Student: The target is a DNA breaking-rejoining protein from Enterobacteriaceae.

Target sequence: MNLNKKFVSGMFLIMAVSMPSLANTVYKADETHAVHFQKGKSGTSVNGRVTGNKNVDYTLTARKGQLMAVKMDSAWPHPFFTVFDPAGAVTFDGMSDGDSFSGRLPLSGKYIVRIYQKGNAKDAGETHSFKLTITITNKASV

Starting binder: MSEVERLVEEFEKLKKKMKRLYRIVNRDDGPKIPDKFEKRIYSKAKKIKSEFEKAVEEGKPIKLIKKLLKELEKVVKEFEKEVKKLEKKLNQ

Here is the predicted structure of the unmutated complex.
């Protein structure tokens, strides 16, 4: 007997076989874009839009020890972003720390930059545009 | 720098402060601002922002642009006072 994965209540049960239990499961966004840098470049900028309670993810592969920087420019006061590491843990919480992240990466793998809204823009179903700039370099600045 | 450019720069600073305040009240562990107050502040700021940007784009008199800047400053001050009051209560 197998149980399907469910998001409701945050509880996932799998009998006699397994429940895939990840400490920091990151649910799928409504829109996902893979980020690729042009050959020889260490960064890119993308323009996007986010609506209401929907999430927009930008994914990229990076290696442990690299320096990642993520900056978001937006009209105001929305949207916000959060960065998840390959284990699903929060590496940067824009609700706490602002619109600019710079940090040395703890793991190799797929990172997720999630764009979202909170409060009145979310509740009113508003659409807001943003510019997201992502860079990855191999050494920290001195 | 022209005076219009300076006023735009000051307006951008107020927008950044407004976003910082908005972030505080929307954190899970932040002070809980009344929904009606938050909606009123957001609506006022959004309207002033639209009017300011339109006035700059259309080349309206500097006096009007300064007035709109002052109006946003008042809204941001009102919001900041309420956030500080609620943070004080949260930390008791």
């Amino acid at each position: 007997m197998n149980l399907n994965k469910k998001f409701v209540s945050g509880m996932f049960l799998i009998m006699a076989v397994s429940m895939p239990s990840l400490a920091n499961t990151v649910y799928k966004a409504d829109e996902t874009h893979a980020v690729h840098f042009q050959k020889g470049k260490s960064g890119t900028s993308v323009n996007g839009r986010v609506t209401g309670n929907k999430n927009v993810d930008y994914t990229l592969t990076a290696r442990k020890g690299q320096l990642m920087a993520v900056k978001m420019d937006s009209a105001w006061p929305h949207p916000f972003f959060t960065v998840f590491d390959p284990a699903g843990a929060v590496t940067f919480d824009g609700m706490s720390d602002g619109d600019s992240f710079s940090g040395r990466l703890p793991l190799s793998g797929k990172y997720i930059v999630r764009i979202y809204q909170k409060g009145n823009a979310k509740d009113a179903g508003e659409t807001h545009s943003f510019k997201l700039t992502i860079t990855i370099t191999n050494k920290a600045s001195v | 720098m022209s005076e219009v450019e300076r006023l735009v720069e000051e307006f951008e600073k107020l927008k950044k402060k407004m976003k910082r305040l908005y972030r505080i009240v929307n954190r899970d562990d932040g002070p809980k601002i009344p929904d009606k107050f938050e909606k009123r502040i957001y609506s006022k700021a959004k309207k002033i922002k639209s009017e300011f940007e339109k006035a700059v784009e259309e080349g309206k008199p500097i006096k009007l642009i300064k007035k709109l800047l002052k109006e946003l400053e008042k809204v941001v001050k009102e919001f900041e006072k309420e956030v500080k009051k609620l943070e004080k209560k949260l930390n008791q």

Tutor: Every structure and outcome here is computed, not measured.

Student: In the first trial, would the binder swap Y22H be worth keeping?

Tutor: No, predicted binding declines. On the binder's first helix, Tyr22 rests against target Pro77, His78 and Phe80 and hydrogen-bonds to the Asn120 backbone. With histidine there, no reliable binding arrangement emerges.

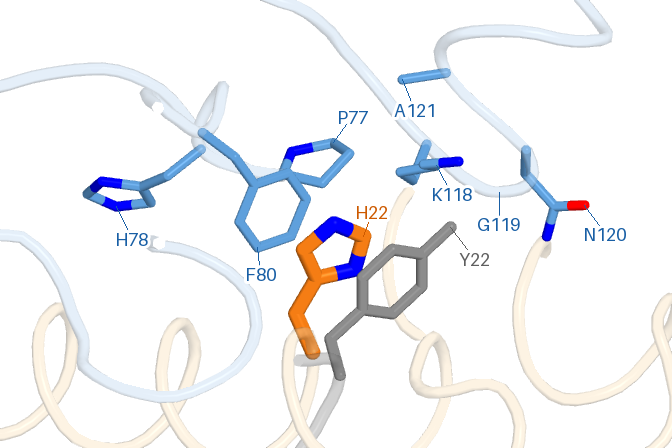
Y22H, old side chain gray and new orange, with target Pro77, His78, Phe80 and Asn120 in blue. The close-ups each come from a single predicted structure, whose polar contacts are dashed; the description keeps to bonds found in a majority of the models.

Student: Is Y22H plus N26S predicted to bind less well?

Tutor: No, far better binding is predicted, and this becomes the incumbent. Binder His22 keeps the tyrosine's packing and hydrogen-bonds to the target's Pro77 backbone. Binder Ser26 touches target Phe80 as well as Lys118, the asparagine's partner, while binder Asp28 gains a salt bridge to Lys118. Since Y22H alone loses, the smaller serine may let the helix settle into place.

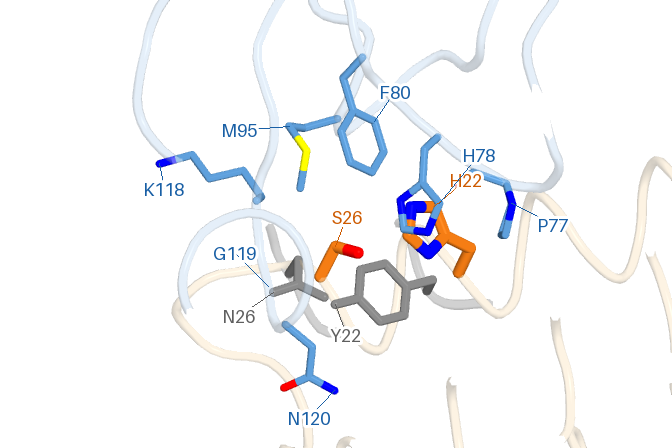
Y22H and N26S with target Pro77, His78, Phe80 and Lys118.

Student: H22Y with S26L would impair recognition. True?

Tutor: True, severely, in the prediction. The binder shifts: its Tyr22 reaches only target Pro77, and its Ile33 loses a backbone hydrogen bond to target Asn120. Leucine still meets target Phe80 and Lys118, but the combined bulk may spoil the fit.

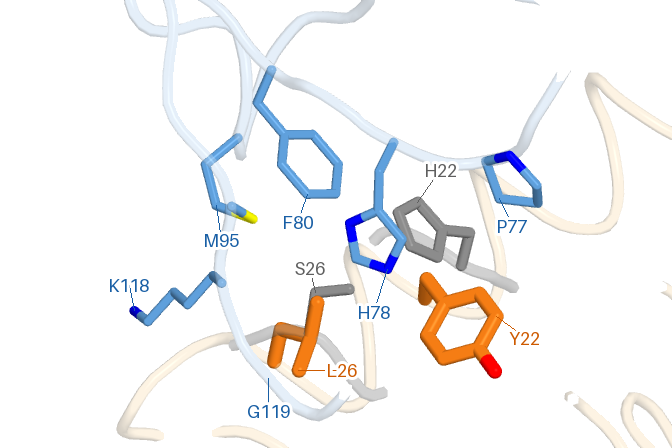
H22Y and S26L with target Pro77, Phe80 and Lys118.

Student: Is the variant with Y42W and L72V modelled as stronger or weaker than the incumbent?

Tutor: Far weaker, as modelled, with no dependable placement. Binder Tyr42, on the second helix, lies against target Pro77 and His78, and binder Leu72, on the third, against target Trp76. Disturbing either could be responsible.

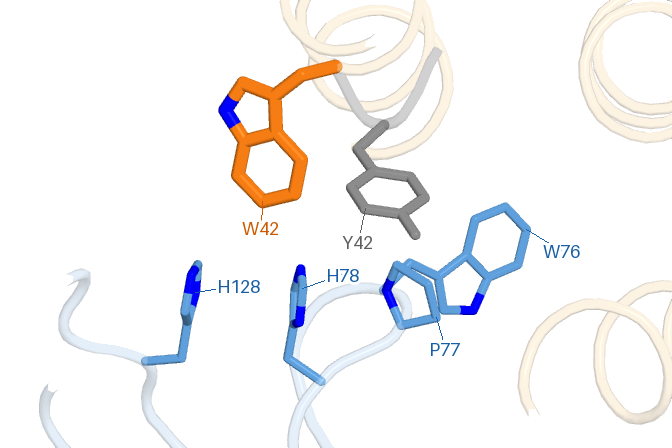
Y42W overlaid on the incumbent's pose, with target Trp76, Pro77 and His78.

Student: Does L72I gain or lose predicted affinity?

Tutor: It loses a great deal of predicted affinity, and its position on the target becomes uncertain. Isoleucine is just as hydrophobic but branches nearer the backbone, as valine does, so leucine's shape probably matters beside target Trp76.

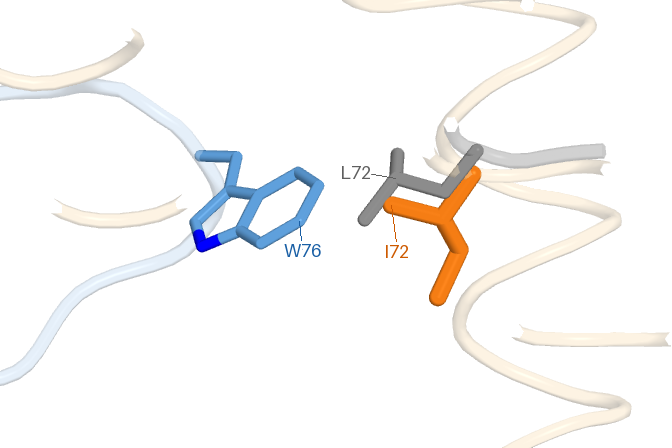
L72I overlaid on the incumbent's pose, with target Trp76.

Student: Would R23D be worth adopting?

Tutor: No, predicted binding falls sharply, leaving no clear docking. Binder Arg23, on the first helix, lies along target Phe80, Met95 and Gly98. A short, negatively charged side chain probably suits that largely nonpolar patch poorly.

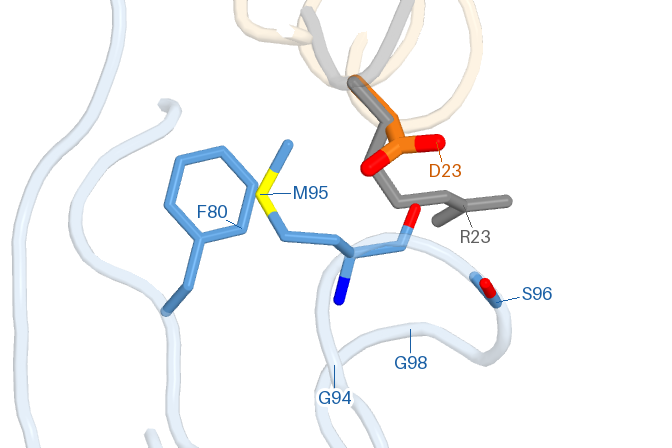
R23D overlaid on the incumbent's pose, with target Phe80, Met95 and Gly98.

Student: Would one expect Y42L to bind less well?

Tutor: Yes, much weaker binding is predicted, without a settled pose. Leucine presumably cannot replace the flat ring against target Pro77 and His78.

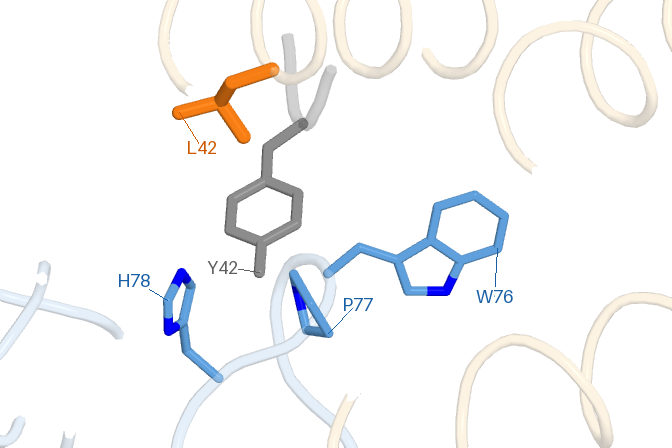
Y42L overlaid on the incumbent's pose, with target Trp76, Pro77 and His78.

Student: M18W would impair recognition. True?

Tutor: True, the predicted loss is large. Both side chains touch target Trp76 from the first helix, but binder Lys39 loses its salt bridge to target Glu126. The bulkier ring may nudge the interface out of register.

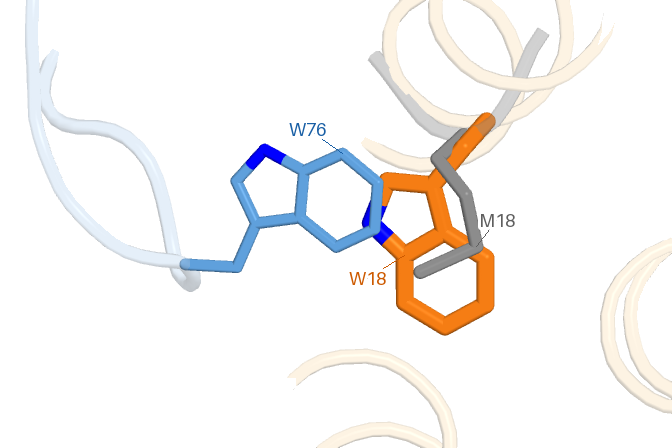
M18W with target Trp76.

Student: Is R23E with S26I expected to make a stronger or weaker binder?

Tutor: A far weaker one is predicted, with no trustworthy placement. An acid replaces the arginine by target Met95, and a branched residue replaces the serine by target Phe80 and Lys118. Either charge or crowding could explain it.

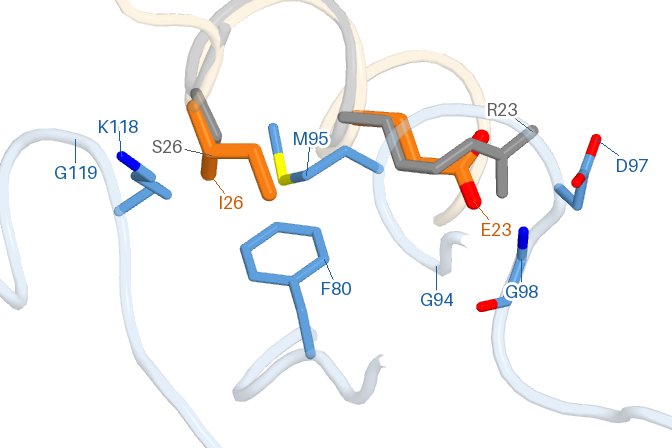
R23E and S26I overlaid on the incumbent's pose, with target Phe80, Met95 and Lys118.

Student: Do S26W and A45W together gain or lose computed affinity?

Tutor: They lose heavily in the prediction, and docking is unresolved. Binder Ser26 sits against target Phe80 and Lys118, and binder Ala45 against target Trp76. One or both sites probably lack room for tryptophan.

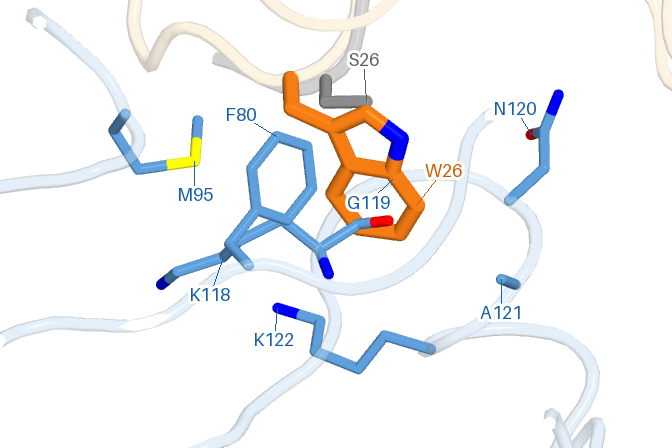
S26W overlaid on the incumbent's pose, with target Phe80 and Lys118.

Student: Would R23H with E38Q be worth keeping?

Tutor: No, computed binding drops steeply, and no convincing complex forms. The swaps put at risk both binder Arg23's packing and the hydrogen bond from binder Glu38 to target Asn120, and their effects cannot be separated.

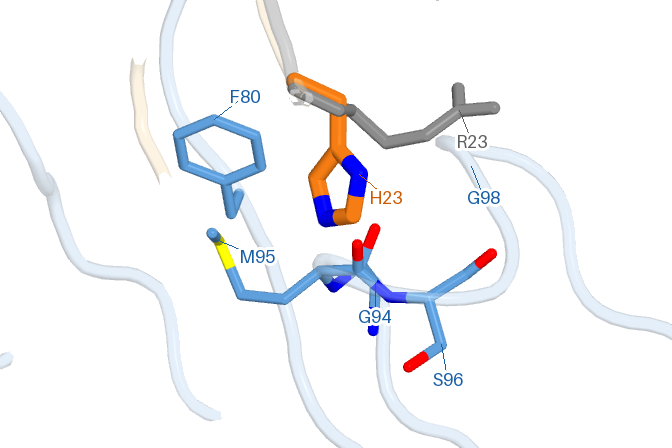
R23H overlaid on the incumbent's pose, with target Phe80 and Met95.

Student: Is K15F with R23S predicted to bind less well than the incumbent?

Tutor: No, comparable binding is expected, so the incumbent stays. Binder Phe15 gives up the lysine's contact with target Trp76, while binder Ser23 trades the arginine's packing for a hydrogen bond to the target's Met95 backbone. Arginine is thus replaceable, at least in this pairing.

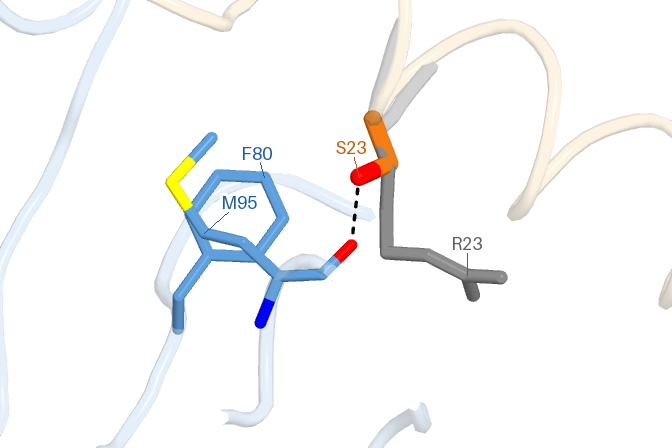
R23S with target Phe80 and Met95, the old binder overlaid on the new pose.

Student: D35S would impair recognition. True?

Tutor: Not true; predicted recognition improves, and the swap is carried forward. Binder Asp35, on the second helix, touches target Asn120 but lies near the negative charge of target Glu126. Serine only grazes Asn120, so the benefit probably comes from removing repulsion.

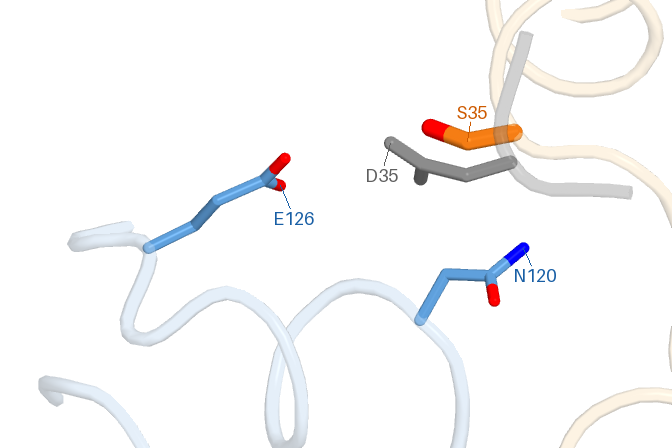
D35S with target Asn120 and Glu126.

Student: Is the variant with I24K and K36E modelled as stronger or weaker?

Tutor: Far weaker, by prediction. Neither binder position holds a consistent contact with the target, before or after. Binder Tyr42 loses touch with target Trp76 while binder Lys19 gains contacts, which leaves the drop largely unexplained.

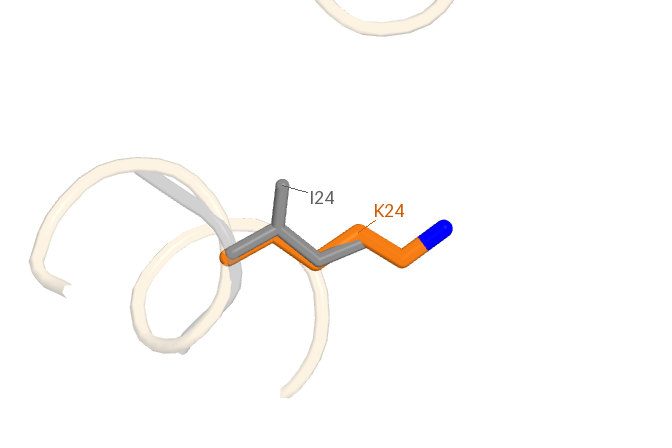
I24K, with no target residue near enough to draw.

Student: Does K19N gain or lose computed affinity?

Tutor: It gains predicted affinity and joins the incumbent. Binder Lys19, on the first helix, contacts target Trp76 and His78 and forms a salt bridge with Asp99. Asparagine instead hydrogen-bonds to both Trp76 and Asp99, suggesting that a short polar fit outweighs charge here.

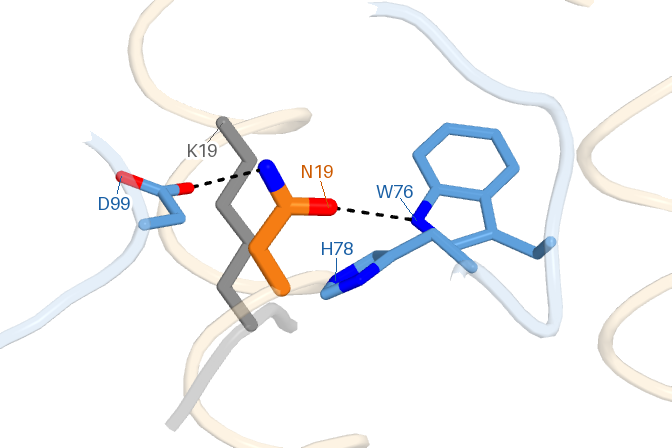
K19N with target Trp76, His78 and Asp99.

Student: Would K15M with I33Q be worth adopting?

Tutor: No, modelled binding declines greatly, with no secure placement. Binder Lys15 touches target Trp76, and the binder's loop residue Ile33 bonds through its backbone to target Asn120. Glutamine has the same backbone, so it might act through loop shape, but neither swap is isolated.

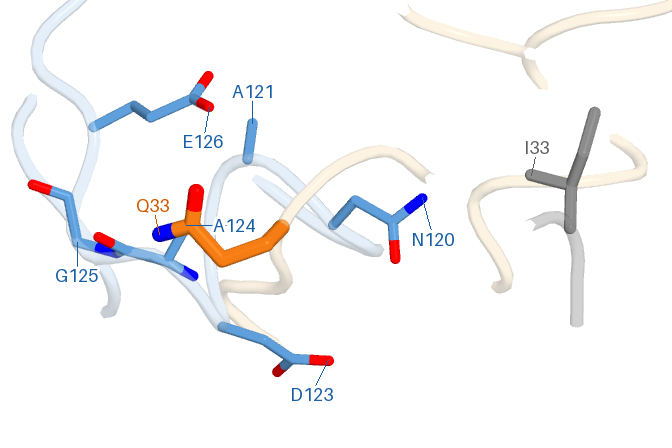
I33Q overlaid on the incumbent's pose, with target Asn120 and Glu126.

Student: Would one expect D28L to bind less well?

Tutor: Yes, weaker binding is predicted. Leucine cannot keep the salt bridge from the binder's loop to target Lys118. A new one between binder Lys32 and target Asp123 apparently does not compensate.

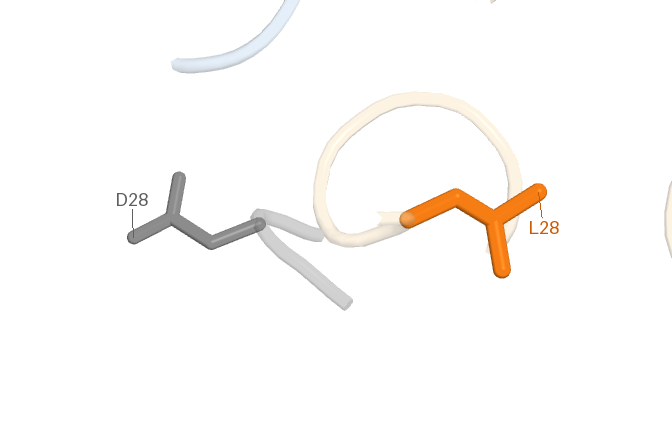
D28L, the old binder overlaid on the new pose, with no target residue near enough to draw.

Student: K46N with K49R would impair recognition. True?

Tutor: Not true; predicted recognition improves, and both are kept. On the binder's second helix, Lys46 touches target Ala75 and Lys49 touches target Trp76. The replacements retain those contacts, with Asn46 adding packing and a hydrogen bond to Trp76's backbone, and Arg49 bonding to the target's Ser74 backbone. Either or both may supply the gain.

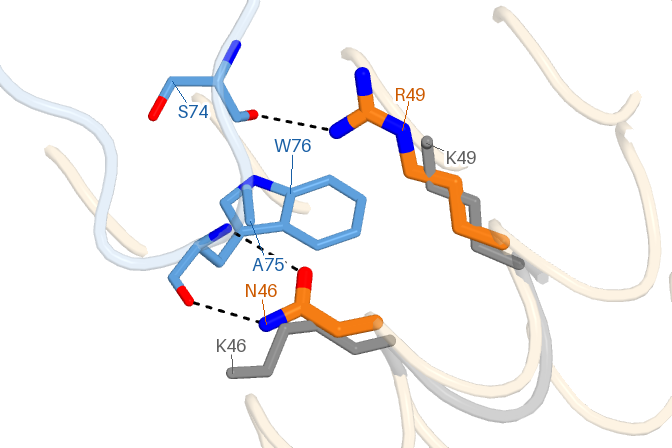
K46N and K49R with target Ser74, Ala75 and Trp76.

Student: Which design is best overall?

Tutor: The one carrying K19N, Y22H, N26S, D35S, K46N and K49R. It is predicted to bind far better than the start, with a confidently modelled interface.

Its sequence: MSEVERLVEEFEKLKKKMNRLHRIVSRDDGPKIPSKFEKRIYSKANKIRSEFEKAVEEGKPIKLIKKLLKELEKVVKEFEKEVKKLEKKLNQ

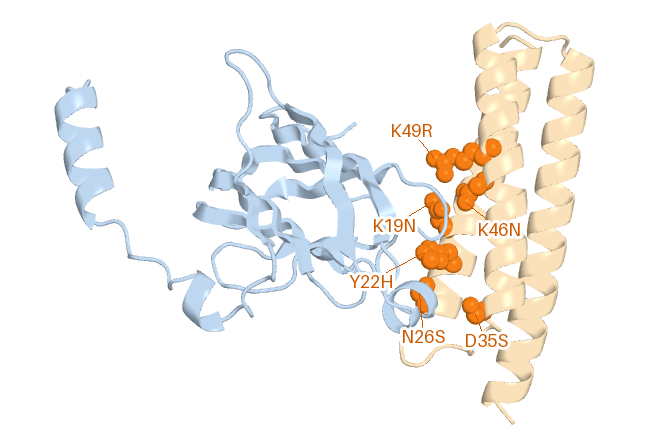
The final complex, target pale blue and binder pale orange, with side chains changed from the start as orange spheres.

Student: What does this target want from a binder?

Tutor: The predictions favor a close fit around target Trp76, Pro77, His78 and Phe80. On the binder, that means nonpolar Met18, Ala45 and Leu72, aromatic Tyr42, and His22 paired with a small Ser26. They also favor hydrogen bonds from binder Asn19 and the Asn46 and Arg49 pair, an acid at 28 facing target Lys118, and a neutral residue at 35 near target Glu126.

They disfavor tryptophan at binder position 18, leucine at 42 and even a subtle reshaping at 72. Acids at 23 fare badly, as does bulk at 26, though the latter appears only alongside other swaps. Even positions that make no contact cannot be assumed free to change.